Target, a carrier domain-containing protein from Bacillota: MQDLLQELESHIRTRYEIEEDDDDFTVDVHLFDYGYIDSIGATALIAHIEKTYGIAVTNQDLMLYPMNTVREIATFIHTKKGA

Starting nanobody, numbered sequentially along its chain: QVQLVESGGGLVQAGGSLRLSCAASGLTFSDYDPAWFRRAPGKEREFVAAIMGLVEWPYYADSVKGRFTISRDHAKNTVSLQMNSLRPEDTAVYYCAAISVTSGGGERLIDRVDYWGQGTRVTVSA

Computed backbone of the complex, before any changes:
Amino acid sequence: MQDLLQELESHIRTRYEIEEDDDDFTVDVHLFDYGYIDSIGATALIAHIEKTYGIAVTNQDLMLYPMNTVREIATFIHTKKGA
Amino acid sequence: QVQLVESGGGLVQAGGSLRLSCAASGLTFSDYDPAWFRRAPGKEREFVAAIMGLVEWPYYADSVKGRFTISRDHAKNTVSLQMNSLRPEDTAVYYCAAISVTSGGGERLIDRVDYWGQGTRVTVSA
């Protein structure tokens, strides 16, 4: 779990060009409301998750699981891999 | 000329349900991320729910997740908000909003809204 959080945070920081000195960005910030990821970025994020972690992210999953933050996304991935 | 017209507001008892609808003209929601915001008396407008339209990814404010469901109908060019388990603190004017799917990041969602509706009032009585 801790390694997953770190991997996701690092990926998101790099892919979406989040600066190292951005003190507002944490694993608990709302990624979409705060503007770190937009609708185009969300398509890339889903593709990354499916490919890297070997899981499916369905429309029902997006409706059922809270995934506003890095921590919530990591929790979702952990749940899907443990299932 | 772009118009977003909300409907479905009204008075409801706590614990009850309402369904809001927003019809768009002059724009196509498939080119936008639809959203709902609300303004309670004496407060600033706050985010409620939105759909990242390119992936149909709905997301919600913490205060409403699990109780509210956003959806859209591409054929009707509408977006809806199903509000269940309503509480008195949900009392507000609810606004439909449209955000371009090509809108860049780096700003709070409310600051990237291209079009607002006029609002529909929801009152939740104790």
């Amino acid at each position: 779990m801790q390694d997953l959080l770190q991997e996701l945070e690092s990926h998101i920081r790099t892919r979406y060009e989040i600066e190292e000195d951005d003190d507002d960005f944490t694993v608990d910030v709302h990624l979409f409301d705060y503007g770190y990821i937009d609708s185009i970025g969300a398509t890339a994020l889903i593709a990354h998750i499916e490919k890297t972690y070997g899981i499916a992210v369905t429309n029902q999953d997006l409706m059922l699981y809270p995934m506003n933050t890095v921590r919530e996304i990591a929790t979702f991935i952990h749940t899907k891999k443990g299932a | 000329q772009v118009q977003l017209v909300e409907s479905g507001g009204g008075l409801v008892q706590a614990g009850g349900s309402l369904r809001l609808s927003c019809a768009a003209s002059g724009l196509t929601f498939s080119d936008y991320d639809p959203a709902w915001f609300r303004r309670a008396p004496g407060k600033e407008r706050e985010f409620v729910a939105a759909i990242m339209g390119l992936v149909e990814w709905p997301y919600y404010a913490d205060s409403v997740k699990g109780r509210f469901t956003i959806s859209r109908d591409h054929a009707k060019n509408t977006v809806s908000l199903q509000m269940n388990s309503l509480r008195p603190e949900d009392t507000a004017v609810y606004y439909c909003a449209a955000i371009s799917v090509t809108s860049g990041g780096g700003e709070r969602l409310i600051d990237r809204v291209d079009y607002w509706g006029q609002g529909t009032r929801v009152t939740v009585s104790a």

All structures and binding outcomes described here were computed rather than measured.

## Candidate 1

Incorporating W57V+V101N was predicted to reduce affinity sharply. In the nanobody's CDR2 loop, Trp57 had rested against a hydrophobic patch formed by target Phe32, Ala42, Ile46, Leu62 and Met67, while Val101 in CDR3 only grazed target Ser39 and Ile40. The candidate had no reliable bound pose. Valine was probably too small to replace the indole ring, although the two mutations were not separated. The starting sequence remained the working design.

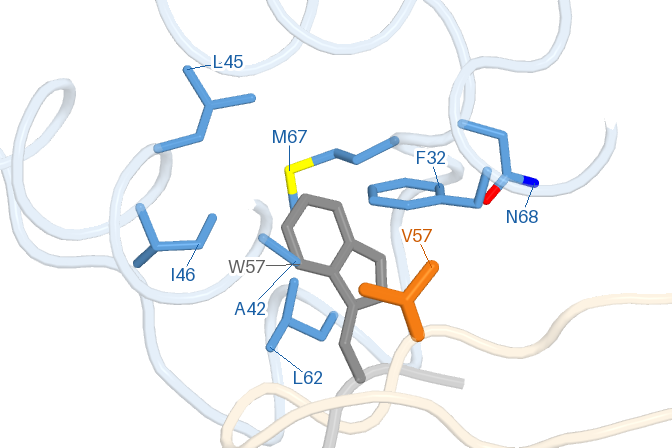
W57V, with the old side chain gray, the new one orange, and target residues including Phe32, Ile46, Leu62 and Met67 blue. The close-ups each come from a single predicted structure, whose polar contacts are dashed; a bond that most other predictions lack is treated as absent in the text.

## Candidate 2

According to the structural model, M52S+V55Y greatly decreased binding. In CDR2, Met52 had contacted target Phe32, Ser39 and Ala42, and Val55 had sat against the target helix at Ala42, Thr43 and Ile46. Serine may have left a gap, or tyrosine may have crowded the helix. The candidate could not be placed with confidence and was dropped.

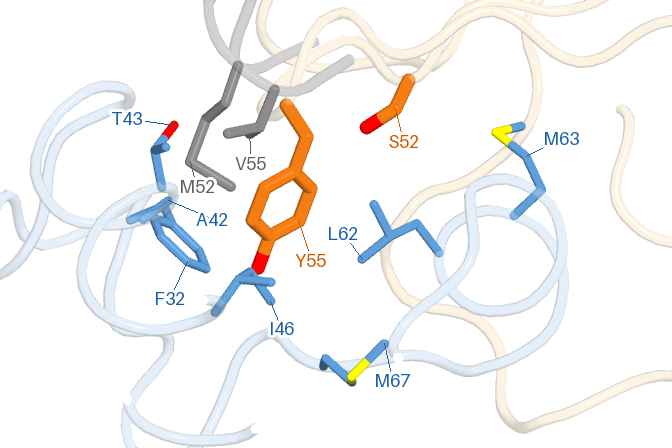
M52S+V55Y near target Phe32, Ala42, Thr43 and Ile46.

## Candidate 3

The G105R+G106H+E107K variant's affinity was estimated to be close to that of the working design. In CDR3, Arg105 gained a hydrogen bond to the backbone of target Tyr16 and a salt bridge with target Glu17. His106, however, lost the backbone hydrogen bond that glycine had made with target Gly35, and residue 107 stayed peripheral. Gain and loss may have cancelled, and nothing was carried forward.

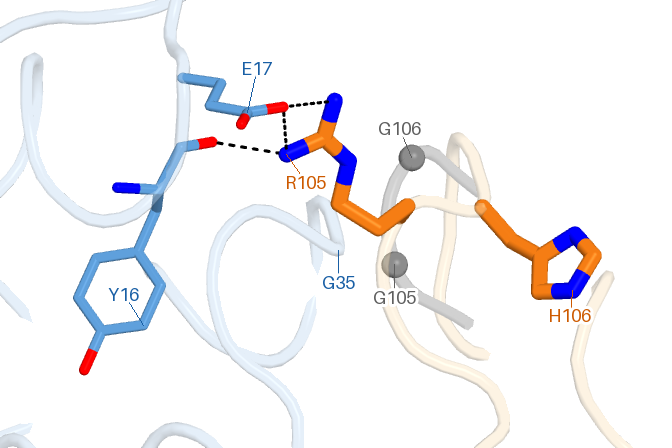
G105R+G106H beside target Tyr16, Glu17 and Gly35.

## Candidate 4

The predicted binding outlook for V55H+E107Y+R108Y was negative. Histidine put a polar ring where Val55 had met the target helix, and Tyr108 could not reproduce the salt bridge between Arg108 and target Asp33. Either seemed a likelier cause than the loss of Glu107, which had made little contact. No trustworthy pose emerged, and the working design stood.

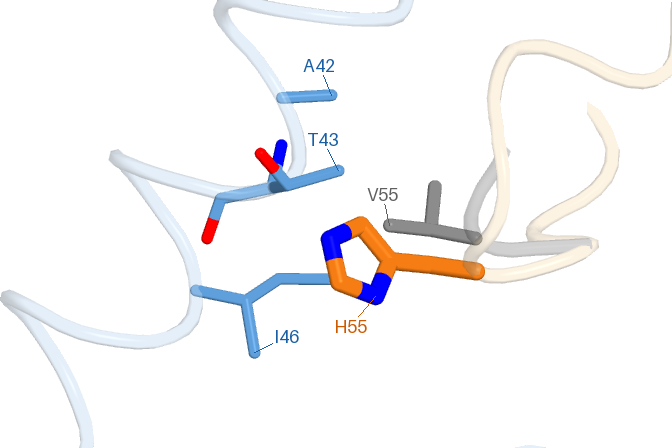
V55H laid onto the earlier design's pose, with target Ala42, Thr43 and Ile46.

## Candidate 5

When it came to L54V, modelled binding stayed about where it was. Leu54 in CDR2 had touched target Ser39 and Ile40, with a hydrogen bond from its backbone to that serine. The shorter valine kept only the packing against Ser39, while binder Ser103 gained a hydrogen bond to target Asp38, perhaps in compensation. The mutation was not kept.

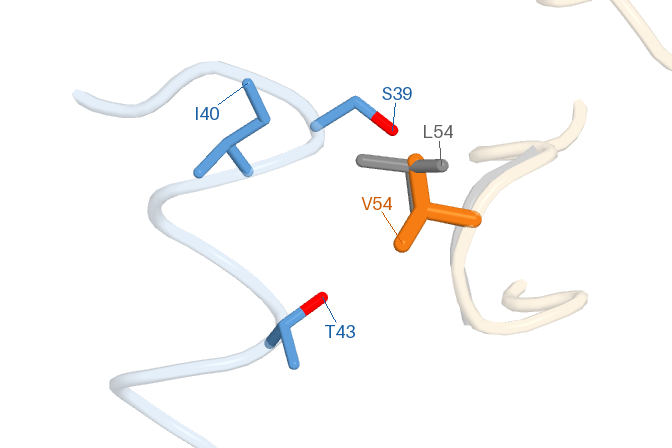
L54V beside target Ser39, Ile40 and Thr43.

## Candidate 6

Introducing V55S+G106S was predicted to lower affinity. Serine at binder position 55 offered less nonpolar surface to target Ala42, Thr43 and Ile46. At 106, it may have disturbed the backbone shape that let glycine bond to target Gly35. The pose was too uncertain to distinguish these explanations, and the pair was set aside.

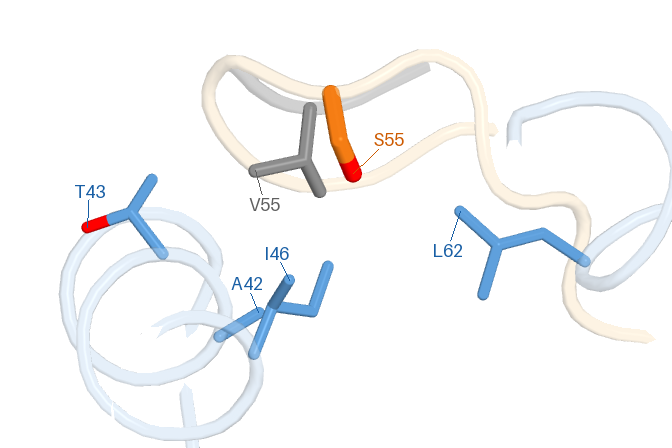
V55S laid onto the earlier design's pose, with target Ala42, Thr43, Ile46 and Leu62.

## Candidate 7

In the structural model, L54Y decreased binding. No dependable pose remained to show what became of leucine's contacts with target Ser39 and Ile40. Since valine had been tolerated here, the aromatic ring was probably too bulky for this part of the helix. The working design kept Leu54.

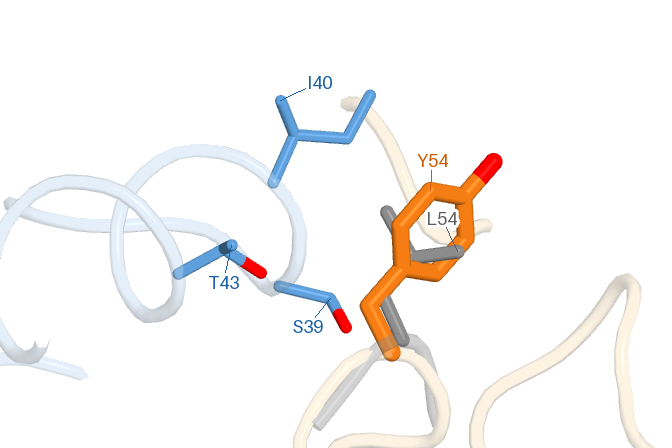
L54Y beside target Ser39, Ile40 and Thr43.

## Candidate 8

The D111N variant's affinity was estimated to be higher than that of the working design. This CDR3 position had no persistent target contact before or after, and the hydrogen bond from binder Asp33 to target Ser39 disappeared, so the contacts did not explain the gain. Removing a negative charge may have suited the acidic target. D111N entered the working design.

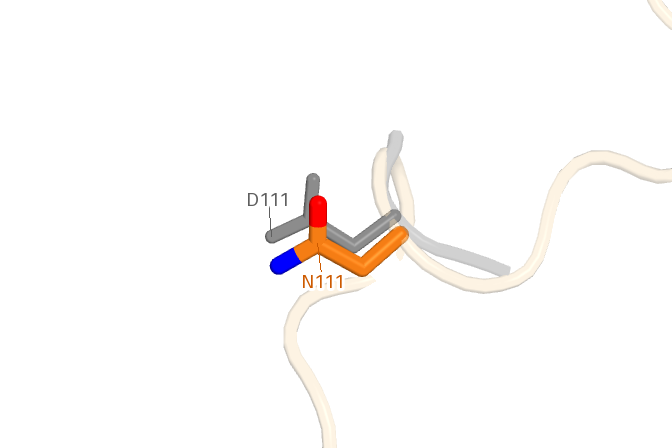
D111N, with no target residue close enough to be drawn.

## Candidate 9

For S103G+G106F, the computed binding outlook was neutral. Gly103 formed a backbone hydrogen bond to target Asp38, where serine had made no lasting contact. Phe106 traded the backbone bond with target Gly35 for packing against target Ile18 and Tyr36. Binder Asp33 also regained its bond to target Ser39, and binder Thr102 met target Ile40. These additions apparently only offset the loss, and neither mutation was retained.

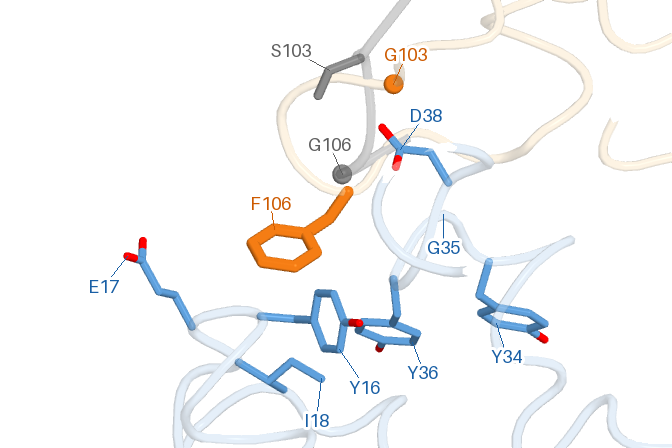
S103G+G106F near target Ile18, Gly35, Tyr36 and Asp38.

## Candidate 10

With E56P+G105R+E107R, predicted binding became much better. Pro56 in CDR2 settled against target Asn59, where glutamate had found no steady partner. Arg105, replacing a glycine that scarcely reached the target, hydrogen-bonded to the backbone of target Tyr16 and lay against that residue, Tyr36 and Asp38. Arg107 stayed at the margin.

Elsewhere, binder Asp33 recovered its bond to target Ser39, and binder Asp62 no longer sat near the like-charged target Glu72. Removing two glutamates and adding two arginines plausibly improved the charge match, and proline may have stiffened CDR2. All three mutations were carried forward.

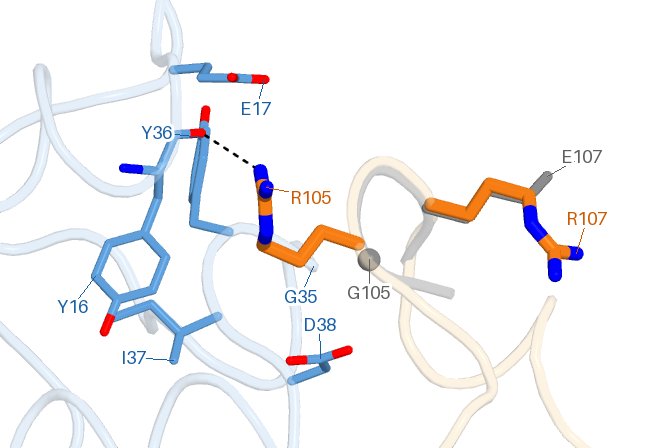
G105R+E107R near target Tyr16, Glu17, Tyr36 and Asp38.

## Candidate 11

Incorporating L54I+I99V was predicted to leave affinity essentially unchanged. Ile54 kept leucine's contacts with target Ser39 and Ile40 and also reached target Thr43. Position 99 in CDR3 had no stable target contact with either side chain. These conservative swaps seemed tolerated, but were not adopted.

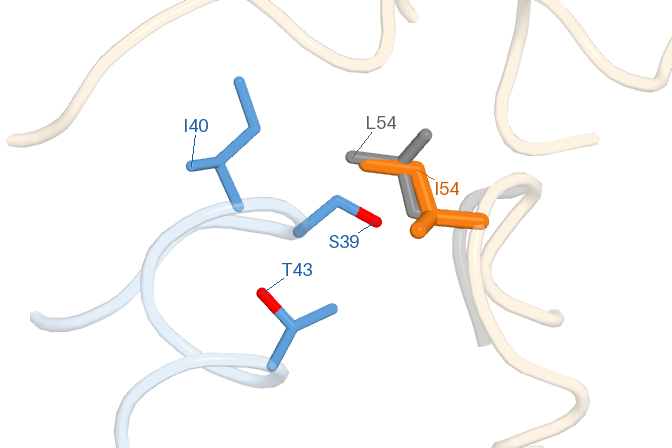
L54I beside target Ser39, Ile40 and Thr43.

## Candidate 12

According to the model, R105G decreased binding. The reversion removed the hydrogen bond to target Tyr16 and the packing along target Tyr16, Tyr36 and Asp38, leaving only glancing contact with Gly35 and Asp38. As a single mutation, it isolated Arg105 as a contributor to the gain in candidate 10. The arginine stayed.

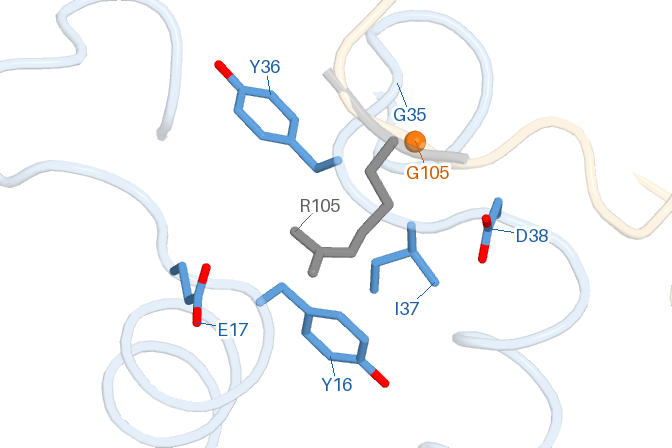
R105G near target Tyr16, Gly35, Tyr36 and Asp38.

## Candidate 13

The Y59T+R105Y+R108Y variant's affinity was estimated to be far below that of the working design. Tyr59 in CDR2 had lain against target His30 and Phe32, and Arg108 had held target Asp33 through a salt bridge and a hydrogen bond to its backbone. Replacing both along with Arg105 removed an aromatic contact and two positive charges, any of which could have mattered. The candidate had no convincing pose and was discarded.

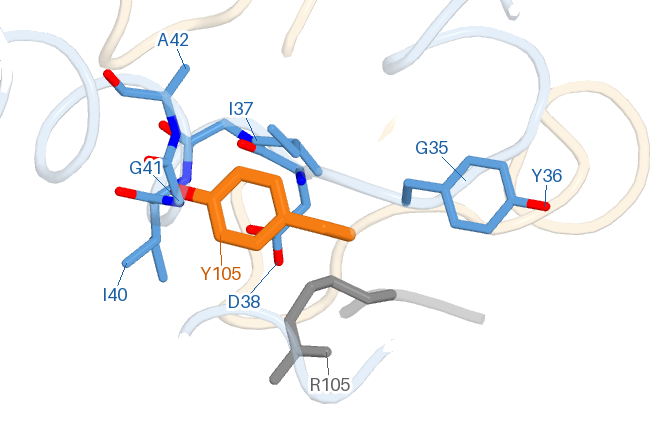
R105Y laid onto the earlier design's pose, with target residues Gly35 through Ala42.

## Candidate 14

The predicted outlook for P56V+W57M+R105Y was strongly negative. Val56 lost proline's contact with target Asn59 and only brushed target Met63. Met57 still reached target Phe32 and Leu62, but gave up Ala42, Ile46 and Met67. Tyr105 lay against target Tyr16, Tyr36 and Ile37 without arginine's hydrogen bond. New contacts from binder Met52 and Leu54 around target Ser39 apparently could not make up for these losses, and the working design was unchanged.

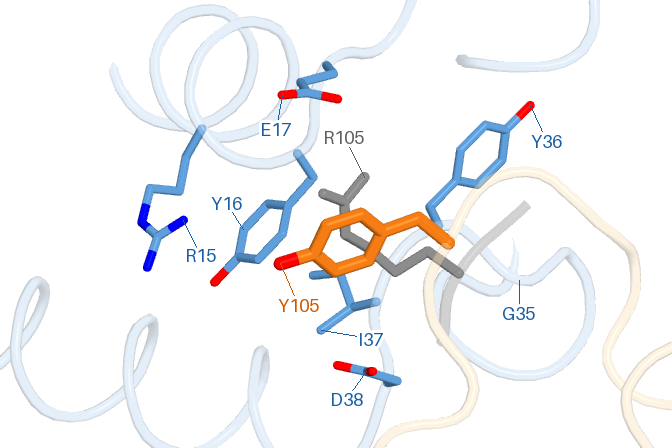
R105Y near target Tyr16, Glu17, Tyr36 and Ile37.

## Candidate 15

As for G53A+L54I, modelled binding got better. Ala53 had no consistent target contact, where glycine had skimmed target Ser39. Residue 54 shifted from target Ser39 and Ile40 to Ile40 and Thr43. Binder Met52 picked up target Ser39, and binder Gly104 lost a backbone hydrogen bond to target Asp38. Because L54I had been neutral alongside I99V, alanine may have helped by restraining CDR2, alone or together with isoleucine. Both joined the working design.

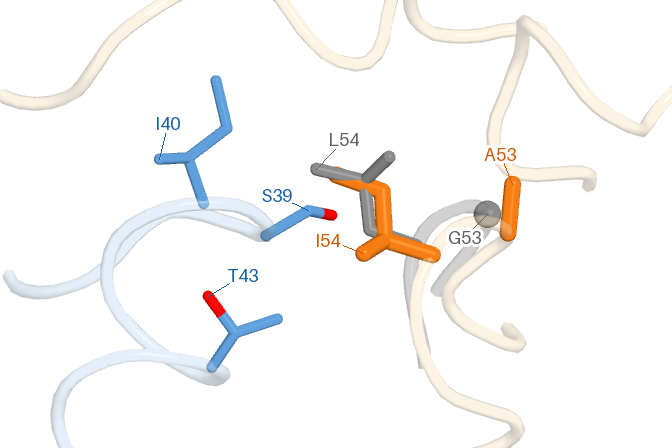
G53A+L54I beside target Ser39, Ile40 and Thr43.

## Candidate 16

Introducing W57I+Y59F+R108L was predicted to reduce affinity greatly. Isoleucine offered the target's hydrophobic patch less surface than Trp57, and leucine could not replace the polar bonds from Arg108 to target Asp33. Phe59 preserved the ring that had met target His30 and Phe32, so it seemed the mildest change. The complex could not be modelled reliably, and none was kept.

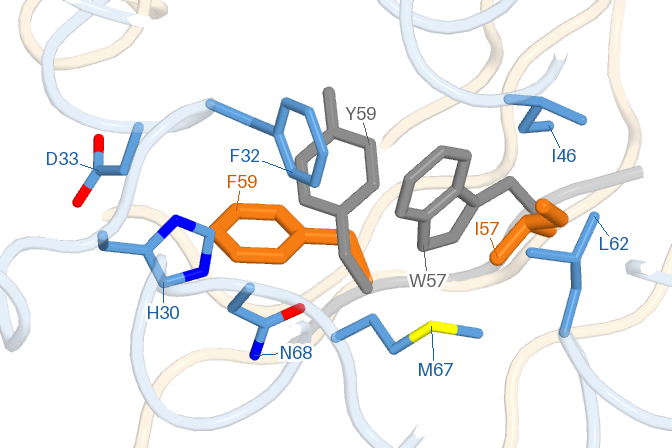
W57I+Y59F laid onto the earlier design's pose, near target His30, Phe32, Ile46 and Leu62.

## Candidate 17

In the structural model, V55I left binding largely unaffected. Valine had touched target Thr43 and Ile46, whereas isoleucine touched Thr43 and Leu62. The extra carbon seemed merely to exchange one hydrophobic partner for another, and the working design retained Val55.

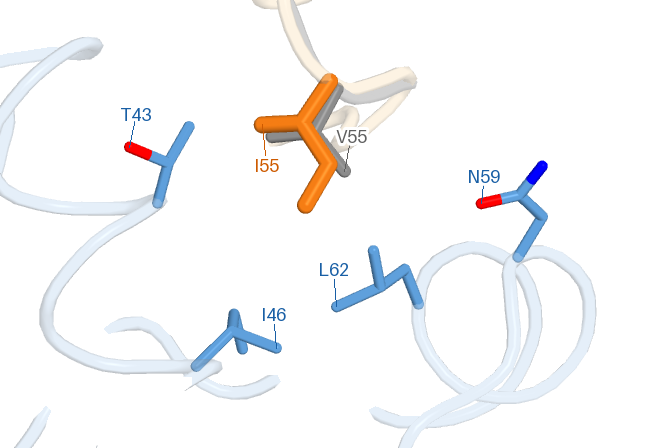
V55I near target Thr43, Ile46, Asn59 and Leu62.

## Candidate 18

The V55I+S100N variant's affinity was estimated to be lower than that of the working design. Ile55 kept target Thr43 but lost Ile46, and position 100 in CDR3 had no sustained target contact either way. Since V55I alone had been neutral, the decline pointed to S100N or the combination, perhaps through a change in loop shape. The pair was dropped.

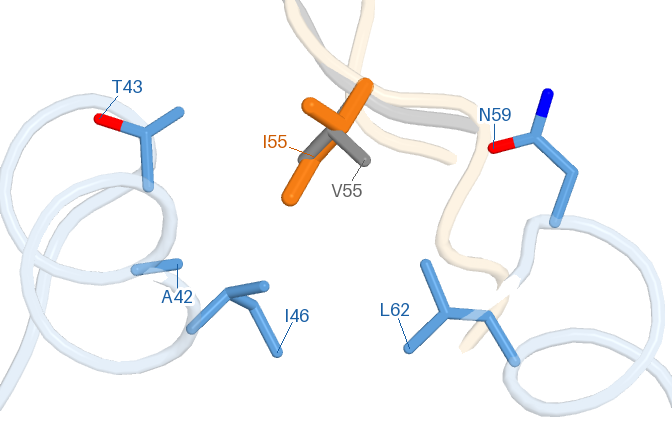
V55I near target Ala42, Thr43, Ile46 and Leu62.

## Candidate 19

For W57M+Y59N, the computed binding outlook was strongly negative. Of tryptophan's partners, Met57 retained only target Leu62. Asn59 kept tyrosine's contacts with target His30 and Phe32 and added a hydrogen bond to target Asn68. Binder Asp33 and Ala50 also met target Phe32, and binder Phe47 met target His30. Lost hydrophobic coverage was the likeliest cause, though W57M was never tested alone. Neither mutation was adopted.

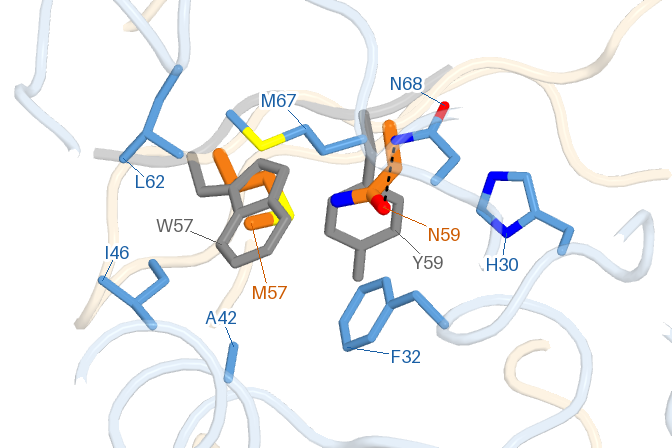
W57M+Y59N near target His30, Phe32, Leu62 and Asn68.

## Final design

The best design was candidate 15, carrying G53A+L54I+E56P+G105R+E107R+D111N, and it was predicted to bind far better than the starting nanobody.

Final sequence: QVQLVESGGGLVQAGGSLRLSCAASGLTFSDYDPAWFRRAPGKEREFVAAIMAIVPWPYYADSVKGRFTISRDHAKNTVSLQMNSLRPEDTAVYYCAAISVTSGRGRRLINRVDYWGQGTRVTVSA

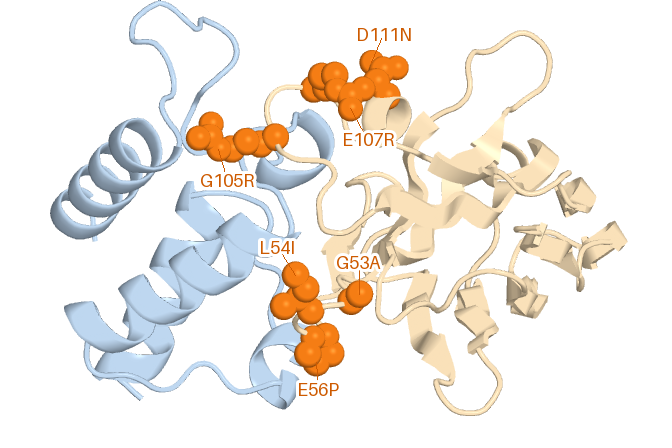
The whole final complex, with the target pale blue, the binder pale orange and the side chains that differ from the start as orange spheres.

## What the predictions favored

The predictions favored a hydrophobic CDR2 against the target's helices and its Phe32. Binder Trp57 covered that surface most broadly, and every candidate replacing it fared far worse, though always with other mutations present. Met52, Pro56, Pro58 and Tyr59 extended the packing. Binder positions 54 and 55 suited branched aliphatic side chains, and in the framework, Tyr60 made backbone hydrogen bonds while Lys65 paired with target Glu72.

In CDR3, they favored positive charge and backbone pairing. Binder Arg105, supported directly by its reversion, bonded to target Tyr16 and Glu17 in the final model, and binder Arg108 held target Asp33. Binder Gly106 and Leu109 paired with the backbones of target Gly35 and Asp33. Shedding acidic side chains accompanied two of the improvements, but did not guarantee one.

The changes to avoid, on this evidence, were smaller residues at binder position 57, tyrosine at 54, polar or aromatic residues at 55, and loss of arginine at 105 or 108. Of these, only L54Y and R105G were tested alone. Extra contacts offered little predicted benefit when they came at the expense of the tryptophan's packing or the backbone bond to target Gly35.